The binder covers a largely helical surface of the DUF6415 family natural product biosynthesis protein from Streptomyces noursei. Alanine, valine and leucine make up much of this surface, which also takes in several charged residues and the target's N-terminal loop.

Target sequence: MAPLNFSGPDKVEIVVALAAVVGWEQQTAPDPETARAAVTLLDAHGRQAASDLRALSHQIPTESHLAVSLKATLGEASRRLGLPLPSDEQAVSRAQGLARLVEALHRATDTAQGELDRAAGRTTTTKGPQ

The starting design is a four-helix minibinder of 73 residues: MNLIEKAEKAVKDGDKKKIAKYLYIILKQMYDYVEKYSGNKELLKLIRKMMEHPSPKKAKDYLKIILYGLKNQ

Folding the sequences together gives this model.
């Protein structure tokens, strides 16, 4: 059986963090140390994802429905990222909120990139430069 | 079938034993990868926690999210 082909440690990091948080929502809360570790990972990734999405958003017509949605998502990101580490009592809730925010940032990025590709007449099968 | 396809089938079928098996295999590969190319102790800790005998429900949920993330690169 061939080993999996991972795109890089950053992608593995976010996949792990998102999966871990789902287990918390369905079961007993983890210890605060584990929850803070997830907060740290999700916050760092979220800040990079928000930066990438903000750059994409400058290319979307301001009056479009998509631009309104992107502004809302980026506004939420601004309020929830870069905050101090949570208290023991709030660590799980913070990690859960960040996971939802990261997923929203990913979906918004995919939507924005797809729209830019369609507007340019390009295919959507590009996997990045080789 | 490759590992991803086998794991997806296990989830679709609700085969608890295969879900746990493929989840463990995938998590171990992710752990080994992170240890080699990142060394991020917090990430390694999270992977280790997920490998600690998750309930069947947790294992299925973990595997579903991991498979989605790996397919979407």
């Amino acid at each position: 059986m061939a080993p999996l082909n991972f795109s890089g440690p950053d992608k593995v990091e976010i996949v792990v963090a998102l999966a871990a948080v789902v287990g918390w929502e369905q079961q007993t809360a983890p210890d605060p140390e584990t929850a803070r570790a997830a907060v740290t990972l999700l916050d760092a990734h979220g800040r990079q994802a928000a930066s990438d999405l903000r750059a994409l958003s400058h290319q979307i017509p301001t009056e479009s429905h998509l631009a309104v949605s992107l502004k809302a998502t980026l506004g939420e990101a601004s309020r929830r990222l870069g905050l101090p580490l949570p208290s023991d009592e709030q660590a799980v809730s913070r990690a859960q909120g960040l996971a939802r925010l990261v997923e929203a940032l990913h979906r918004a990025t995919d939507t924005a990139q797809g729209e830019l590709d369609r507007a340019a007449g390009r295919t959507t099968t590009t996997k990045g430069p080789q | 079938m490759n590992l991803i396809e086998k794991a997806e089938k296990a989830v679709k079928d609700g085969d608890k034993k295969k879900i746990a098996k493929y989840l463990y295999i995938i998590l171990k590969q992710m752990y080994d990868y992170v240890e080699k190319y990142s060394g991020n102790k917090e990430l390694l800790k999270l992977i280790r926690k997920m490998m600690e005998h998750p309930s069947p429900k947790k294992a299925k949920d973990y595997l579903k999210i991991i498979l989605y993330g790996l397919k979407n690169q």

Every structure and effect described here is predicted, and none rests on a binding measurement. Each candidate makes one edit to the template, meaning the best binder so far, and is compared with it.

## Candidate 1: L43K

Problem: Binder Leu43, in helix 3, packs against target Glu13, Val16 and Leu41. How does lysine fare here?

Solution: The candidate ranks lower and is set aside. The model cannot place it reliably on the target. Lysine's charge probably suits the nonpolar neighbours poorly, despite the nearby glutamate.

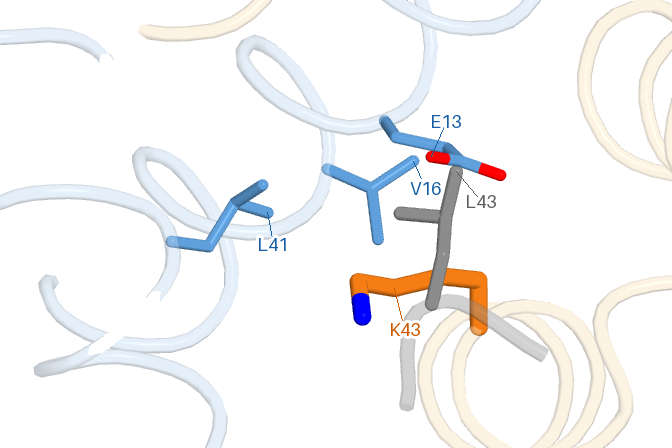
L43K, with the old side chain in gray, the new one in orange, and target Glu13, Val16 and Leu41 in blue. Only one of the repeated predictions is pictured each time, with dashes for its possible hydrogen bonds; the text follows the consensus of the predictions, so the two can differ.

## Candidate 2: D61I

Problem: Binder Asp61, in helix 4, only grazes target Gln26. What does isoleucine do?

Solution: The edit is predicted to be neutral and is not kept. Isoleucine merely brushes target Val22, suggesting a peripheral position.

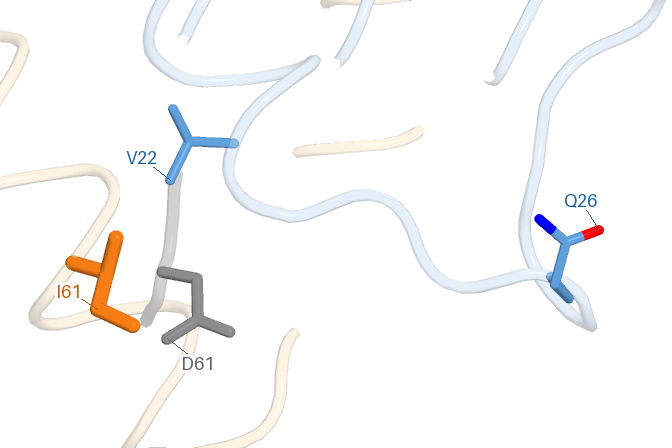
D61I beside target Val22 and Gln26.

## Candidate 3: K58H

Problem: Binder Lys58, in helix 4, hardly reaches target Gly23. What happens with histidine?

Solution: This candidate ranks far higher and becomes the template. Histidine rests against target Gly23 and Glu25 and hydrogen-bonds to the latter. Its compact polar ring probably fits this spot better than a long, flexible lysine.

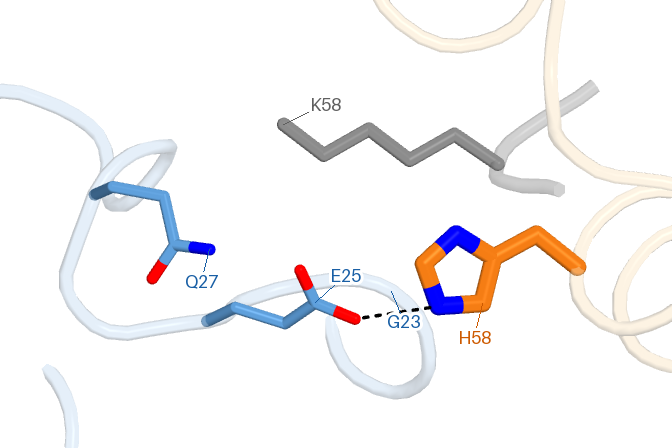
K58H with target Gly23, Glu25 and Gln27.

## Candidate 4: Q73S

Problem: The binder's last residue, Gln73, touches target Ser7 and Lys11, hydrogen-bonding to that serine's backbone and side chain. How does a serine in its place compare?

Solution: The calculation strongly disfavors it, so glutamine stays. No dependable pose emerges. The shorter side chain may miss contacts that matter in this particular template.

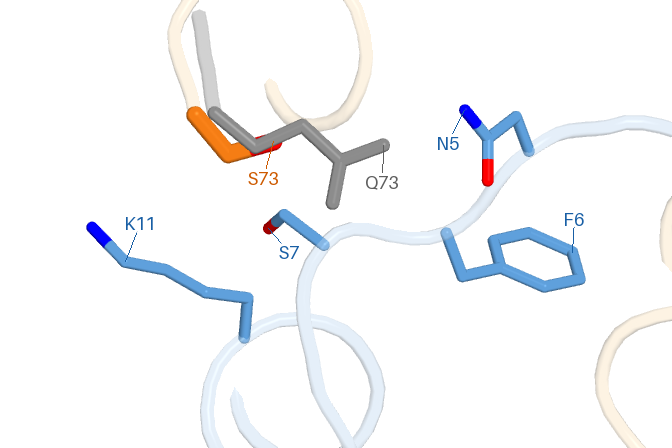
Q73S laid onto the template's pose, with target Asn5, Phe6, Ser7 and Lys11.

## Candidate 5: Q73F

Problem: What if binder Gln73, with those same contacts to target Ser7 and Lys11, becomes phenylalanine?

Solution: Predicted binding is much worse, and the edit is dropped. The new residue meets target Lys11, Ile14, Val15, Leu18 and His106, and its backbone hydrogen-bonds to that lysine. The bonds to target Ser7 vanish, though that may not be the whole explanation. More contact need not improve a design.

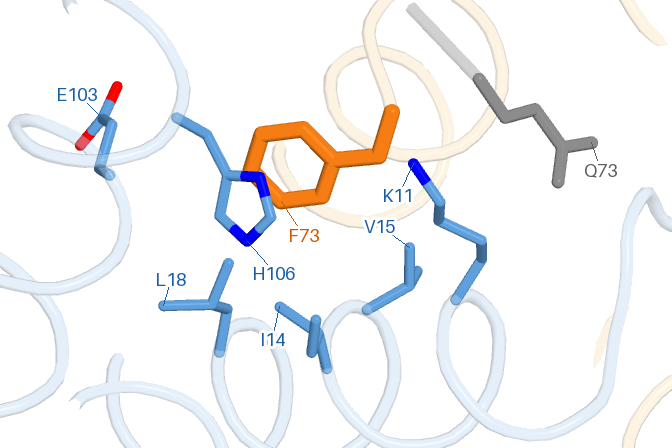
Q73F with the old binder laid onto the new pose, near target Lys11, Ile14, Val15, Leu18 and His106.

## Candidate 6: V34E

Problem: Binder Val34, in helix 2, lightly touches target Val12. What does glutamate do there?

Solution: By the model, the candidate is far less likely to bind, so valine remains. Its placement is uncertain, but a charge is plausibly costly beside this nonpolar surface.

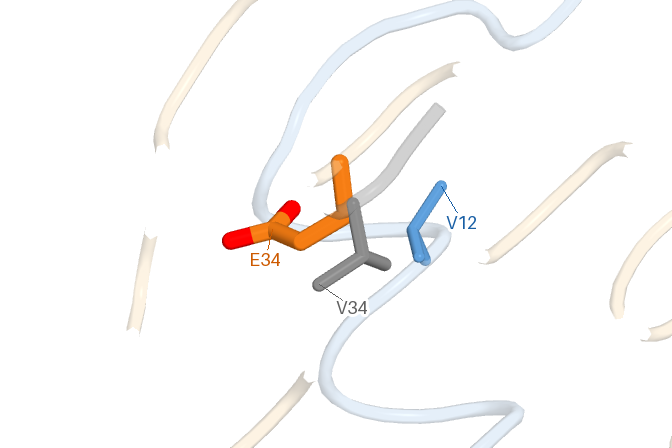
V34E next to target Val12.

## Candidate 7: M30F

Problem: Binder Met30, in helix 2, lies against target Phe6, Val12 and Val15. How does phenylalanine compare?

Solution: It ranks far lower and is discarded. The model finds no convincing bound arrangement. A rigid ring may not fit where methionine can bend, even though both are hydrophobic.

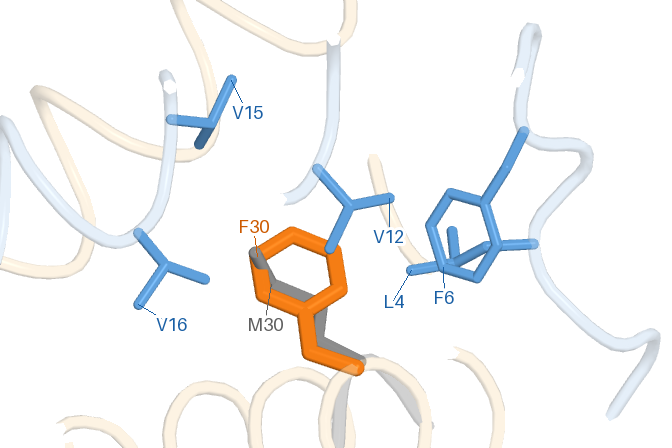
M30F among target Leu4, Phe6, Val12, Val15 and Val16.

## Candidate 8: K6L

Problem: Binder Lys6, in helix 1, contacts target Met1. What follows from a change to leucine?

Solution: The edit is predicted to be deleterious and is left out. Leucine makes no consistent target contact, and binder His58 and Tyr62 lose touch with target Gly23, hinting at a shift of the whole binder.

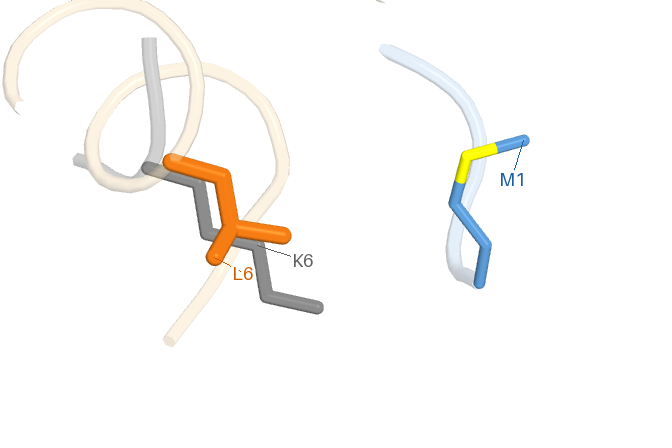
K6L near target Met1.

## Candidate 9: S38H

Problem: Binder Ser38, in helix 2, hydrogen-bonds to target Glu13. How does histidine fare?

Solution: Histidine is heavily disfavored by the calculation, and serine stays. The new side chain finds no lasting partner on the target. A small hydroxyl can probably reach the glutamate in a way that the bulkier ring cannot.

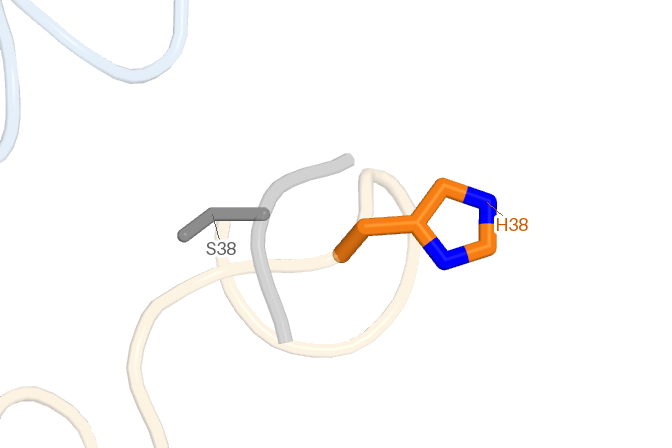
S38H with the old binder laid onto the new pose and no target residue close enough to draw.

## Candidate 10: L43V

Problem: In the current template, binder Leu43 touches target Glu13 and Val16. What does valine change?

Solution: The candidate is predicted to bind better and becomes the template. Valine keeps the same partners, while binder Tyr33 gains a hydrogen bond to the backbone of target Gly8 and binder Leu46 reaches target Val16. A smaller side chain that stays nonpolar, unlike lysine, may let its neighbours settle closer.

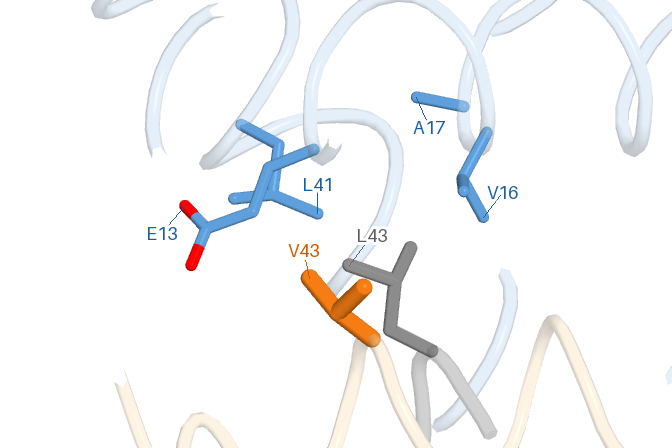
L43V with target Glu13, Val16, Ala17 and Leu41.

## Candidate 11: Q73S

Problem: With binder Val43 in place, the terminal Gln73 still touches and hydrogen-bonds to target Ser7. What does serine do in this setting?

Solution: The rank is about unchanged, and the template keeps glutamine. Serine contacts target Lys11 instead. The edit that is so costly in candidate 4 is tolerated here, perhaps because L43V makes the binder less reliant on its tail.

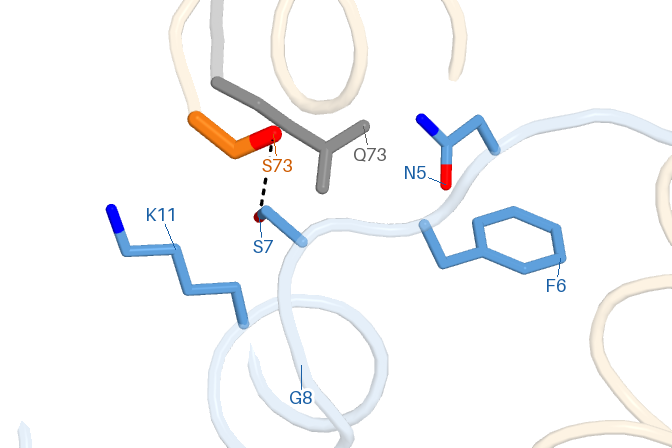
Q73S beside target Asn5, Phe6, Ser7, Gly8 and Lys11.

## Candidate 12: Y62D

Problem: Binder Tyr62, in helix 4, covers target Ala19 and Gly23. How does aspartate compare?

Solution: The calculation favors neither, so the template stands. Aspartate only skims target Ala19, which suggests that the ring's packing is dispensable.

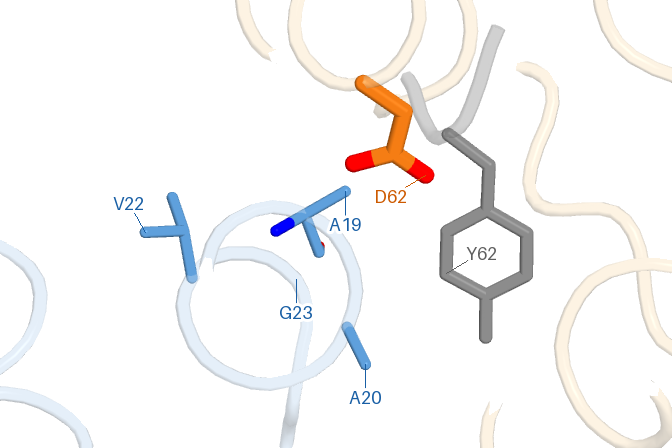
Y62D with target Ala19, Ala20, Val22 and Gly23.

## Candidate 13: Y62Q

Problem: What if binder Tyr62, over target Ala19 and Gly23, becomes glutamine?

Solution: This candidate ranks higher and is the new template. Glutamine packs against target Ala19 and Val22 and hydrogen-bonds to that alanine's backbone. Binder His58 also recovers its bond to target Glu25, absent from the preceding template's model. The likely advantage is a flexible amide that can donate a hydrogen bond, which the shorter, charged aspartate cannot.

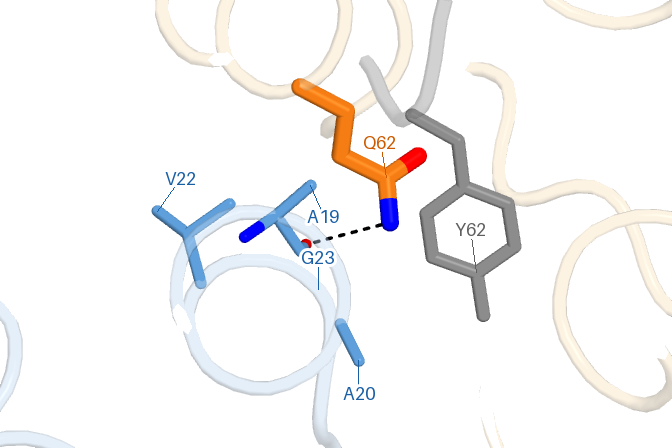
Y62Q with target Ala19, Ala20, Val22 and Gly23.

## Candidate 14: N40D

Problem: Binder Asn40, in the loop between helices 2 and 3, just reaches target Glu13. What is the effect of aspartate?

Solution: Predicted binding stays about the same, and the edit is not adopted. Aspartate brings a like charge near target Glu13, but water around the loop may soften the repulsion.

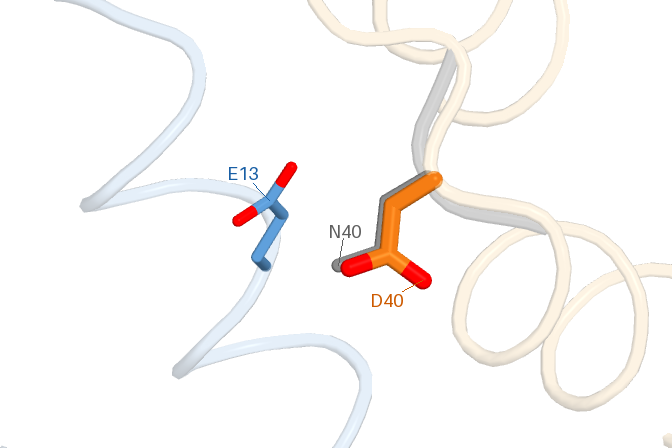
N40D near target Glu13.

## Candidate 15: E42L

Problem: Binder Glu42, in helix 3, leans on target Ala37. How does leucine fare?

Solution: The edit is predicted to be beneficial and joins the template. Leucine touches both target Ala37 and Leu41, a nonpolar patch that probably suits it better than a carboxylate. Elsewhere, binder Leu46 and Gln62 lose contact with target Val16 and Val22, respectively.

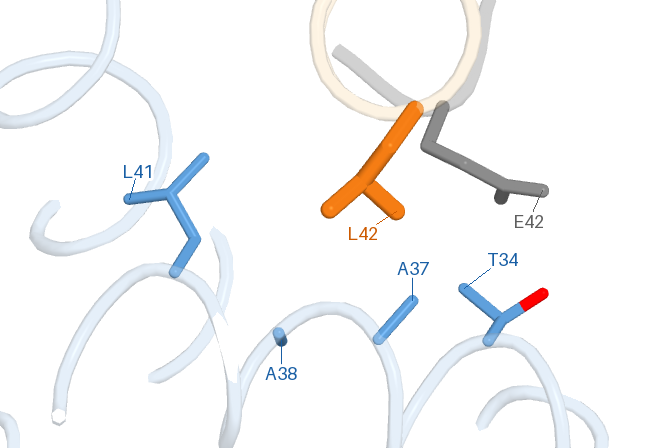
E42L with target Thr34, Ala37, Ala38 and Leu41.

## Candidate 16: I66R

Problem: Binder Ile66, in helix 4, sits on target Val15 and Ala19. What does arginine do?

Solution: The model makes binding far less likely, so isoleucine is retained. Arginine touches the same residues, but neither can pair with its charge, which probably makes burial expensive.

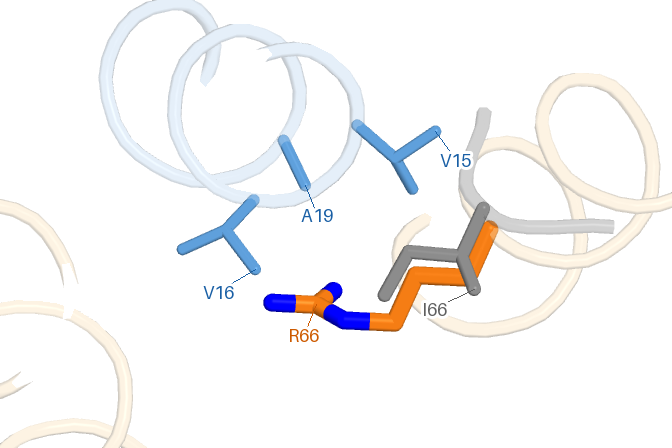
I66R against target Val15, Val16 and Ala19.

## Candidate 17: L46Y

Problem: Binder Leu46, in helix 3, now contacts target Ala20. What happens with tyrosine?

Solution: It ranks about level with the template and is not carried forward. Tyrosine meets target Val16, Ala20, Trp24 and Thr34, with hydrogen bonds to the backbone of target Thr34 and Ala38. Binder Leu42 loses target Leu41, however, which may offset those gains.

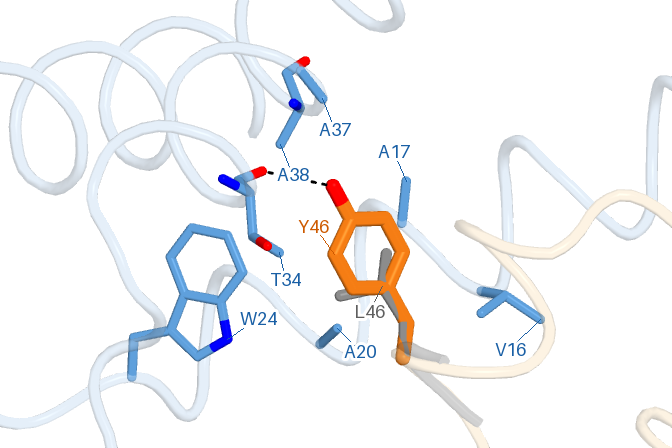
L46Y among target Val16, Ala20, Trp24, Thr34 and Ala38.

## Candidate 18: L42K

Problem: Binder Leu42 rests on target Ala37 and Leu41. How does lysine compare?

Solution: The candidate is predicted to bind worse, and leucine stays. Lysine keeps target Ala37 and forms a salt bridge with target Glu33, but gives up target Leu41. As in candidate 15, nonpolar packing seems worth more here than a charge.

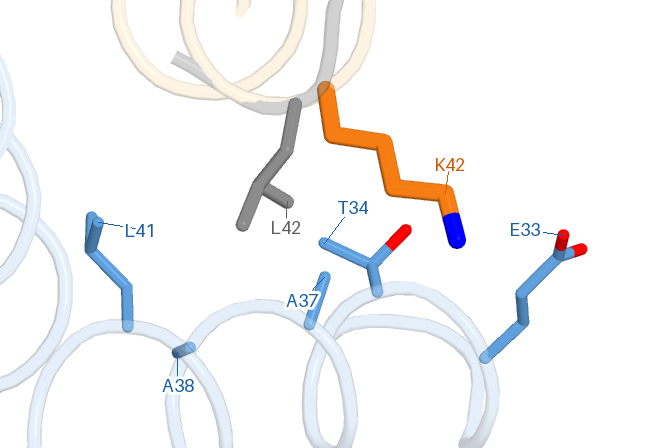
L42K with target Glu33, Thr34, Ala37, Ala38 and Leu41.

## What this target wants

The best design is candidate 15, which carries K58H, L43V, Y62Q and E42L and ranks far higher than the start.

Its sequence: MNLIEKAEKAVKDGDKKKIAKYLYIILKQMYDYVEKYSGNKLVLKLIRKMMEHPSPKHAKDQLKIILYGLKNQ

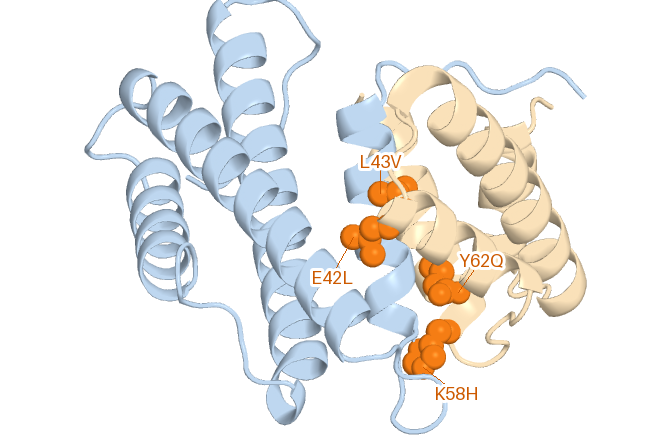
The final complex, with the target in pale blue, the binder in pale orange and the side chains changed from the start as orange spheres.

The final interface is modelled with confidence and is nonpolar at its centre. Binder Met30, Val34, Val43, Ile47, Met50, Ile65 and Ile66 cover the target helix bearing Val12, Val15, Val16 and Ala19. Binder Leu3, Ile4, Ile26, Gln29, Tyr33 and Leu70 hold the target's N-terminal loop around Leu4 and Phe6.

On the binder's hydrophobic face, the predictions favor flexible methionine at 30, valine at 34 and 43, leucine at 42 and isoleucine at 66. Around it, they favor polar side chains of suitable reach: Ser38 for target Glu13, His58 for target Glu25, and Gln62 for the backbone of target Ala19. Binder Lys6 is preferred to leucine, and Gln73 is the safest tested terminal residue, since tolerance of serine depends on the template.

The calculations argue against the charges tried at binder positions 34, 42, 43 and 66, and against the rings tried at 30, 38 and 73. The edits at 40, 46 and 61 make little predicted difference. Overall, the predictions reward matching the size and polarity of each site more than simply adding contacts.